Edits to a minibinder against an SMI1/KNR4 family protein

The target was an SMI1/KNR4 family protein from Actinomycetes.

Target sequence: MERIEFRTIERELGVGGLLPTLVPYLNGVALPDLVRRVELPSARREGNPDLAGGYAGLLKDEVCWPSRHYLGDPVLSHFGTGDTVLLGCVCGEWGCWPFTAIVRVTADRVAWSGYRTGYREWDYRELRDIAFDRSQYEQALRATVD

Starting binder sequence: MFEEIFENLDELAKKVGATEEEIKEMTDLLQKILEVEPEERYKYYRKLLRKLGEVVVKNGKDPIKDVMEMHQIVKEAAKKLNQ

The two are predicted to dock like this:
Amino acid sequence: MERIEFRTIERELGVGGLLPTLVPYLNGVALPDLVRRVELPSARREGNPDLAGGYAGLLKDEVCWPSRHYLGDPVLSHFGTGDTVLLGCVCGEWGCWPFTAIVRVTADRVAWSGYRTGYREWDYRELRDIAFDRSQYEQALRATVD
Amino acid sequence: MFEEIFENLDELAKKVGATEEEIKEMTDLLQKILEVEPEERYKYYRKLLRKLGEVVVKNGKDPIKDVMEMHQIVKEAAKKLNQ
Repeated sequence: MERIEFRTIERELGVGGLLPTLVPYLNGVALPDLVRRVELPSARREGNPDLAGGYAGLLKDEVCWPSRHYLGDPVLSHFGTGDTVLLGCVCGEWGCWPFTAIVRVTADRVAWSGYRTGYREWDYRELRDIAFDRSQYEQALRATVD
Repeated sequence: MFEEIFENLDELAKKVGATEEEIKEMTDLLQKILEVEPEERYKYYRKLLRKLGEVVVKNGKDPIKDVMEMHQIVKEAAKKLNQ
């Protein structure tokens, strides 16, 4: 099982100056970096490798605890199926370039699967379904309180 | 000093098939971005990008290129404000 943290990363988002974002880290690796590795072959095939992993975290005040955004009750969702937005566009509006997953919560686990980006049909099989210990996952979320 | 930026917005909006009312809405949002304090700019920027995306999708077009073009327009505006 993976270990998760939600780190606050200040990022310049368009015209707003530095804004706090939440970025998931899996076993110490930033989610955008993991996603970049998986997206890079597809981005290269369309002649734009810089699209790969070109995401920002979500605005902290929209998704930090006590929000259940990352716990299967998303406040930011995409596609007609209500997929949870995990990362958004570097421009500051997540809907411009979202990365999403299906988040399923059971008594002892949280699982991410069904990865999509909003405007491409790229192959995410290499990222694989990811499972977390629910207690550890919730502890990480509760640490995002401001 | 922002005349070129407003011209670029107008050109993009027309390219994606925005109505005169939609163009006015986008122009008003860009004007708000230029008028408000730095900590308030991102909310108007997000509204502007959301409005563009809605127009682009409504007109049956691929939004990613046009949204990124809008990002560059607004990035240039922010650069000029910081000079």

All structures and binding outcomes described here were computed predictions, with no experiment behind them.

Step 1. P63S replaced a proline in binder helix 4 that rested against target Y119. When it was introduced, predicted binding weakened, and the starting design remained the parent. The variant could not be placed reliably on the target. A small polar serine probably made a poorer partner for the tyrosine ring.

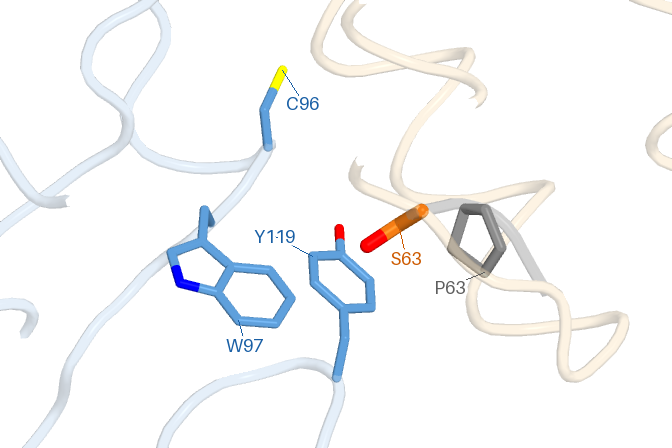
P63S, with the old side chain in gray, the new one in orange and target C96, W97 and Y119 in blue. Throughout, dashed lines are the polar contacts of just the one model drawn; the text goes by what most predictions agree on, which may be fewer bonds.

Step 2. R50I removed a helix 3 arginine that lay against target E93 and formed a salt bridge with it. The computed verdict was detrimental, and the edit was dropped. No dependable binding mode emerged, perhaps because isoleucine offered the glutamate no countercharge.

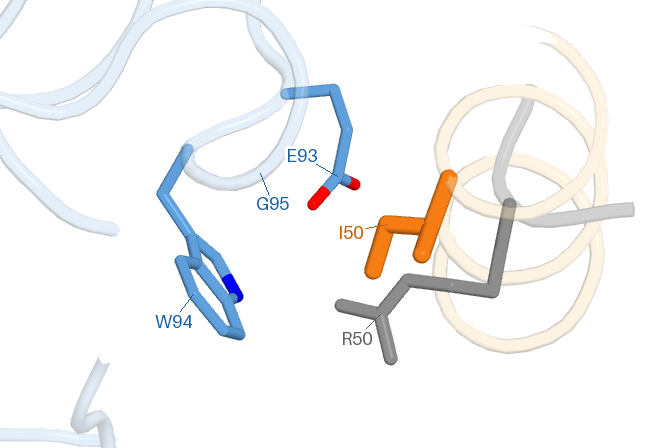
R50I beside target E93, W94 and G95.

Step 3. Y42F/R46Q/R50H/I64V changed both arginines paired with target E93, of which R46 also reached target E62 and L59. Binder Y42 had touched target L19 and L59, and I64 target W97. With these edits the binder was expected to bind less avidly, and the parent stood. The variant's position was uncertain. Lost positive charge was a plausible cause, although no edit was isolated.

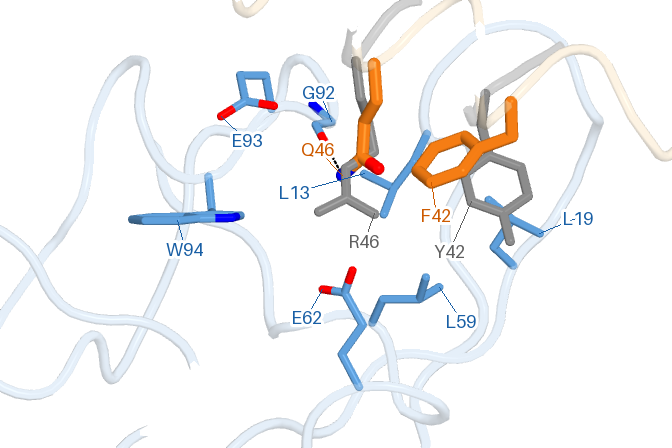
Y42F and R46Q near target L19, L59, E62 and E93.

Step 4. L49F/R50Y/P63F/I64F placed aromatic rings at sites that had contacted target C91 and E93 from helix 3, and target Y119 and W97 from helix 4. By the model's reckoning, the variant was a weaker binder than the parent, and it was discarded. It gave no trustworthy complex; together, the rings may have crowded the interface.

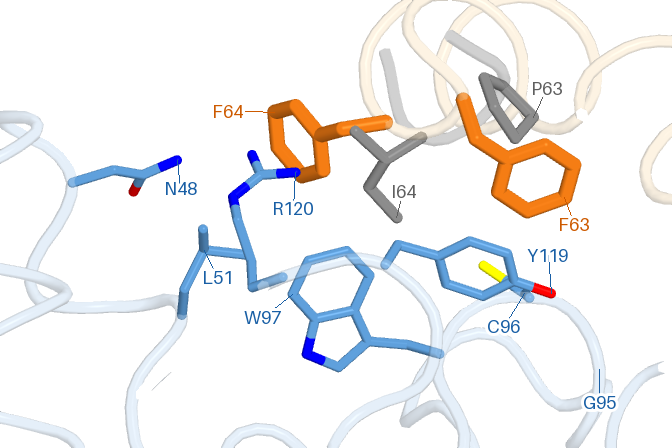
I64F and P63F near target L51, W97 and Y119.

Step 5. R41I/Y45W altered two binder residues lying against target V15, with Y45 also touching target G14. The model indicated impaired binding, so neither edit was kept. The new contacts were unresolved, and either the bulkier ring or the missing arginine could have been responsible.

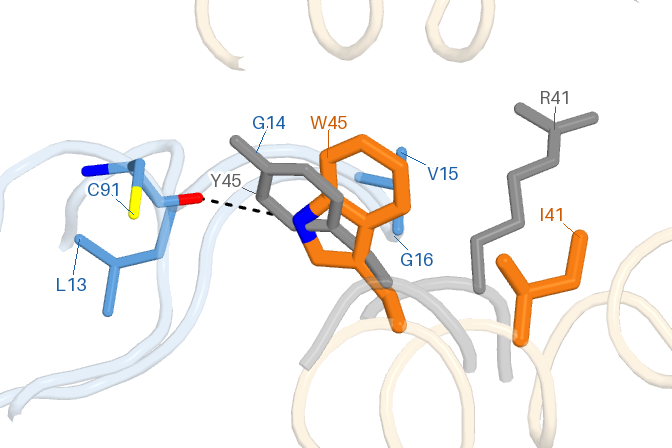
Y45W and R41I near target G14, V15 and C91.

Step 6. P38E replaced a helix 3 proline that had no steady contact with the target. Once it was introduced, predicted binding improved greatly, and the variant became the parent. Binder E38 made no steady contact either, so contacts did not explain the gain. Glutamate may have changed the local backbone or charge balance favorably.

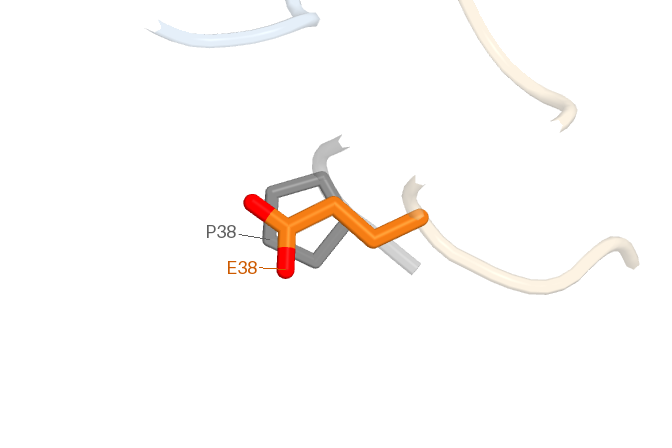
P38E, with no target residue close enough to be drawn.

Step 7. R50F substituted an aromatic ring for the arginine paired with target E93. The computed verdict was strongly detrimental, and the parent was retained. The binder found no well-defined position. As with isoleucine, a nonpolar group probably suited this acidic neighbor poorly.

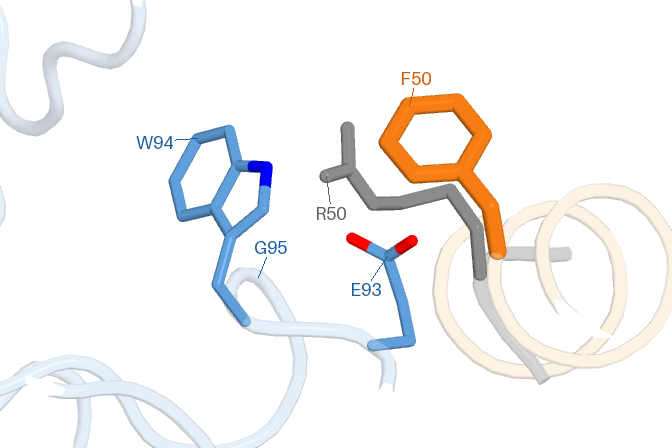
R50F beside target E93, W94 and G95.

Step 8. R50Y/D62Q/V67M/V74M removed the charges that paired R50 with target E93 and binder loop residue D62 with target R120. D62 had also touched target Y119, while the valines met target C96 and V15, respectively. With these edits the binder was expected to bind far less avidly, and all were dropped. No reliable arrangement was obtained. The lost charges and the longer methionines could both have contributed.

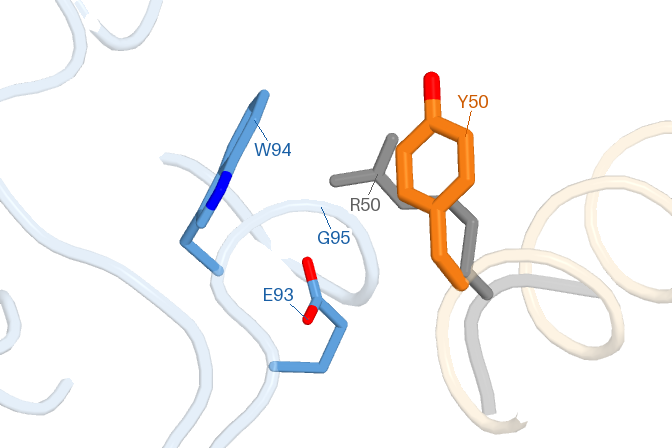
R50Y beside target E93, W94 and G95.

Step 9. R46F replaced the helix 3 arginine that formed salt bridges with target E62 and E93. By the model's reckoning, this was a much weaker binder than the parent, which stayed in place. The variant's orientation was uncertain. Phenylalanine presumably left both carboxylates without their shared positive partner.

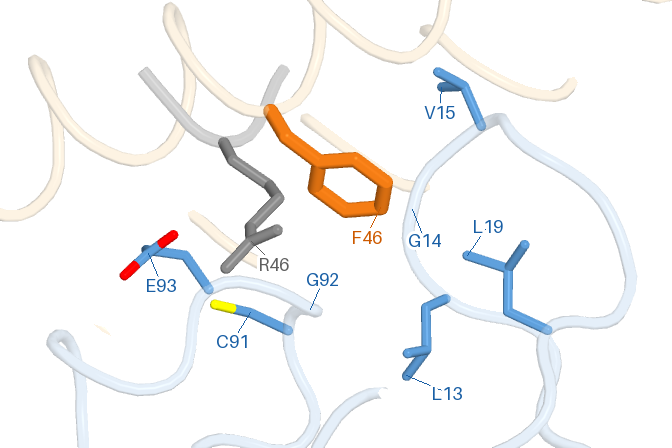
R46F, with the variant laid onto the parent's pose, shown with target L19, C91, G92 and E93.

Step 10. R46Q/L49F/P63A/M68Q neutralized the same arginine and changed the binder's L49 (against target C91), P63 (against target Y119) and M68 (against target V90 and C91). The model indicated severely impaired binding, and the set was rejected. No convincing complex formed, and the effect of losing the charge could not be separated from that of altered nonpolar packing.

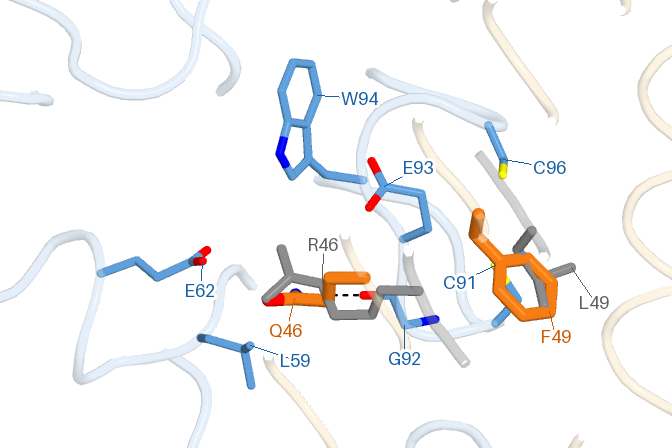
R46Q and L49F near target E62, C91 and E93.

Step 11. R46V/L49M exchanged the arginine bridging target E62 and E93 and the leucine touching target C91. When the pair was introduced, predicted binding weakened, and the parent was unchanged. Binder V46 lay against target E93 without the salt bridges, M49 maintained the contact with target C91, and binder M68 lost its own contact with that cysteine. The missing charge was the likelier cause, although the edits were not separated.

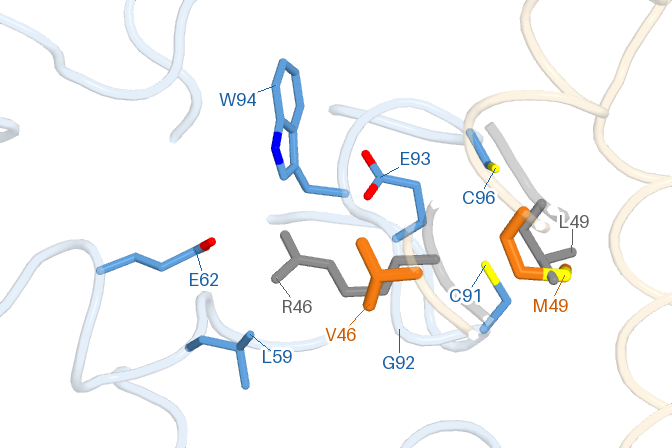
R46V and L49M near target E62, C91 and E93.

Step 12. R46G removed altogether the side chain that paired with target E62 and E93. The computed verdict was strongly detrimental, so arginine was retained. The variant had no settled placement. This again suggested a need for positive charge here, and glycine may also have loosened the helix.

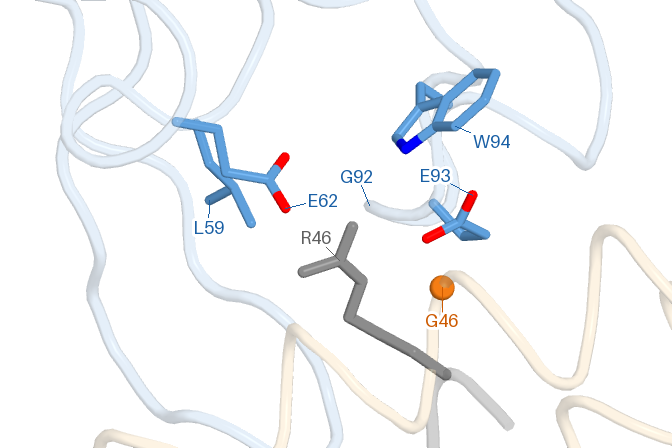
R46G near target L59, E62 and E93.

Step 13. Y42F, now made alone, removed the hydroxyl from a helix 3 ring that touched target L19 and L59. With this edit the binder was expected to bind more avidly, and it became the parent. F42 kept both contacts and also reached target L13, G16 and G92. A fully nonpolar ring probably settled more easily among the leucines, a benefit that the accompanying edits may have masked in step 3.

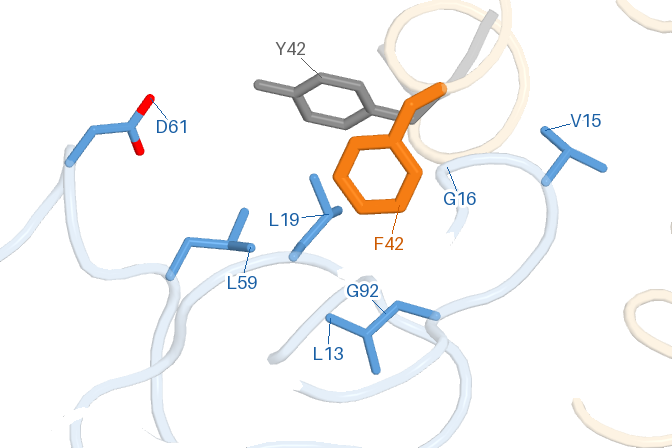
Y42F among target L13, G16, L19, L59 and G92.

Step 14. R41Y/R46E/I64M/A78M reversed the charge facing target E62 and E93 and replaced the isoleucine lying against target L51 and W97. Binder A78 had contacted target V15, which R41 only grazed. By the model's reckoning, the variant bound far more weakly than the parent, and it was set aside. Its interface could not be defined. Repulsion between glutamates was a likely contributor, though the other edits may have added to the loss.

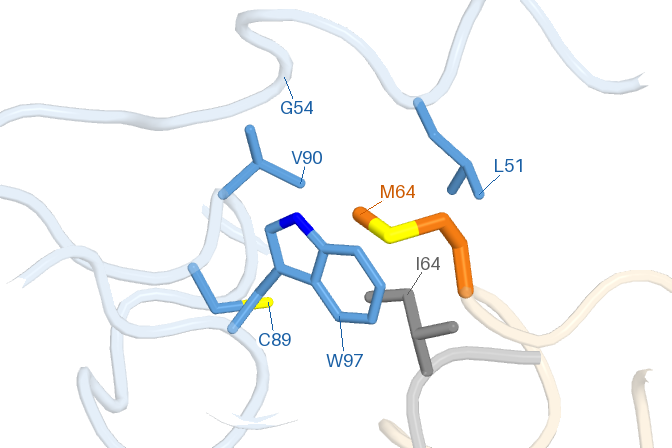
I64M near target L51, V90 and W97.

Step 15. R46L put a helix-friendly leucine in place of the arginine paired with target E62 and E93. The model indicated severely impaired binding, and the edit was dropped. No reliable bound structure emerged. Helix propensity and nonpolar bulk apparently could not substitute for the salt bridges.

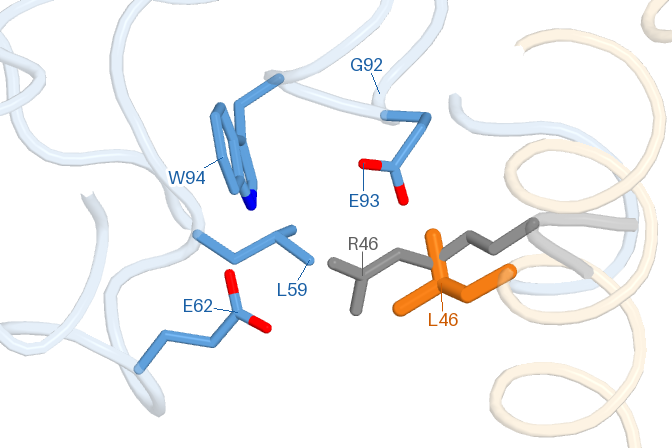
R46L near target L59, E62 and E93.

Step 16. L49M/G53H changed two helix 3 residues, the leucine against target C91 and a glycine without steady target contact. When both were introduced, predicted binding improved, and they were carried forward. M49 still touched target C91, while H53 lay against target C96 and Y119 and hydrogen-bonded to Y119 and the G95 backbone. Elsewhere, binder E38, R41 and H71 gained contacts with target G16, V15 and C91, respectively; binder F42 lost target L13 and G16, and M68 lost target C91. Histidine plausibly helped by reaching surface that glycine could not, but it was not tested alone.

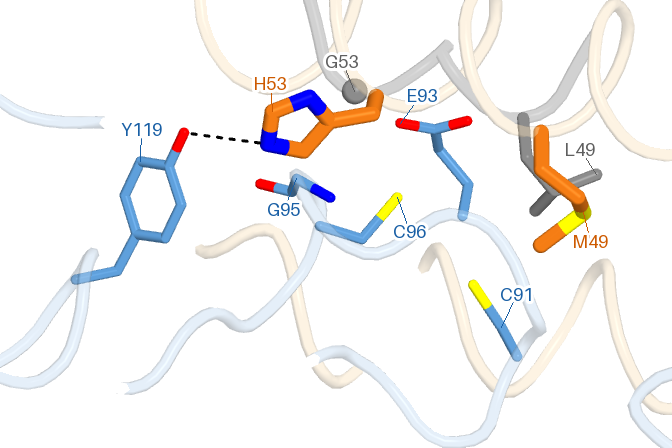
L49M and G53H near target C91, G95, C96 and Y119.

Step 17. I64P replaced the helix 4 isoleucine that contacted target L51 and W97. The computed verdict was strongly detrimental, and the parent stood. Proline touched the same residues, while binder F42 regained target L13 and G16 and binder E38 lost G16. These shifts did not account for so large a drop. A second proline directly after binder P63 may have strained the helix or filled the site less well.

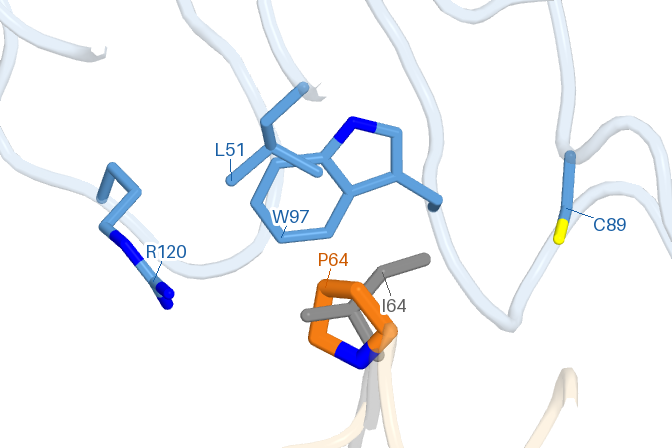
I64P near target L51, C89 and W97.

Step 18. N8K/D10E/R50K/H71R altered two helix 1 residues with no steady target contact, the arginine paired with target E93, and a helix 4 histidine touching target C91. With these edits the binder was expected to bind more avidly, and all were kept. R71 still touched target C91 and added hydrogen bonds to the backbone of target E12 and L13. K50 stayed against target E93 without a salt bridge. Binder F42 regained target L13, and R41 lost target V15. The long reach of R71 may have driven the gain, though no edit was isolated.

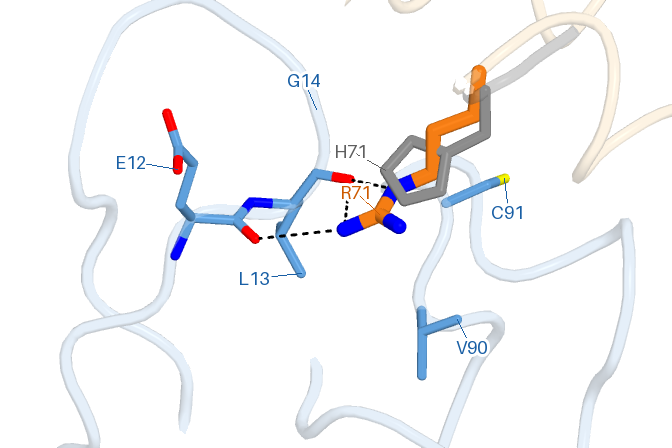
H71R near target E12, L13 and C91.

The best design carried N8K/D10E/P38E/Y42F/L49M/R50K/G53H/H71R. It had a confidently modelled interface and was predicted to bind far better than the starting design.

Final binder sequence: MFEEIFEKLEELAKKVGATEEEIKEMTDLLQKILEVEEEERFKYYRKLMKKLHEVVVKNGKDPIKDVMEMRQIVKEAAKKLNQ

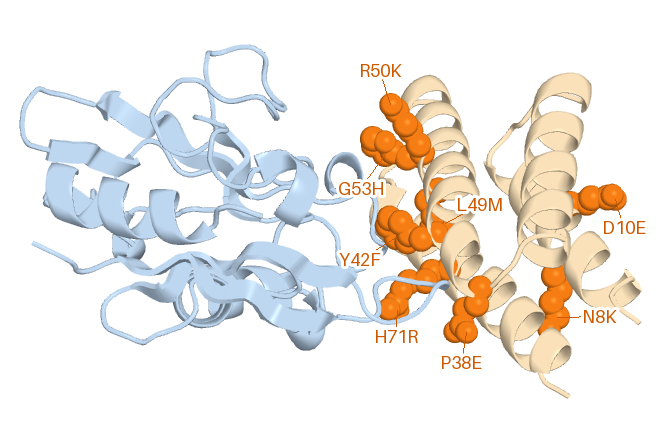
The whole final complex, with the target in pale blue, the binder in pale orange and side chains that differ from the start as orange spheres.

Overall, the predictions favored an interface carried by binder helices 3 and 4, with charged groups flanking nonpolar packing. The clearest preference was for arginine at binder position 46, facing target E62 and E93. Position 50 appeared to suit a positive side chain, although lysine was accepted without the salt bridge. Phenylalanine was preferred to tyrosine at 42, among the target leucines, and glutamate to proline at 38, for reasons the contacts left open.

The favored design also used binder H53 and R71 to hydrogen-bond to the target backbone, though both arrived with other edits. Binder Y45, M49, V67 and M68 covered target V90 and C91; V57 and P63 met target Y119; I64 met target L51 and W97; V74 and A78 met target V15; and D62 paired with target R120. The predictions argued against uncharged residues at binder position 46, nonpolar ones at 50, serine at 63 and proline at 64. Acidic substitution at 46 and added aromatic bulk across the interface also fared poorly, but were tested only in combinations.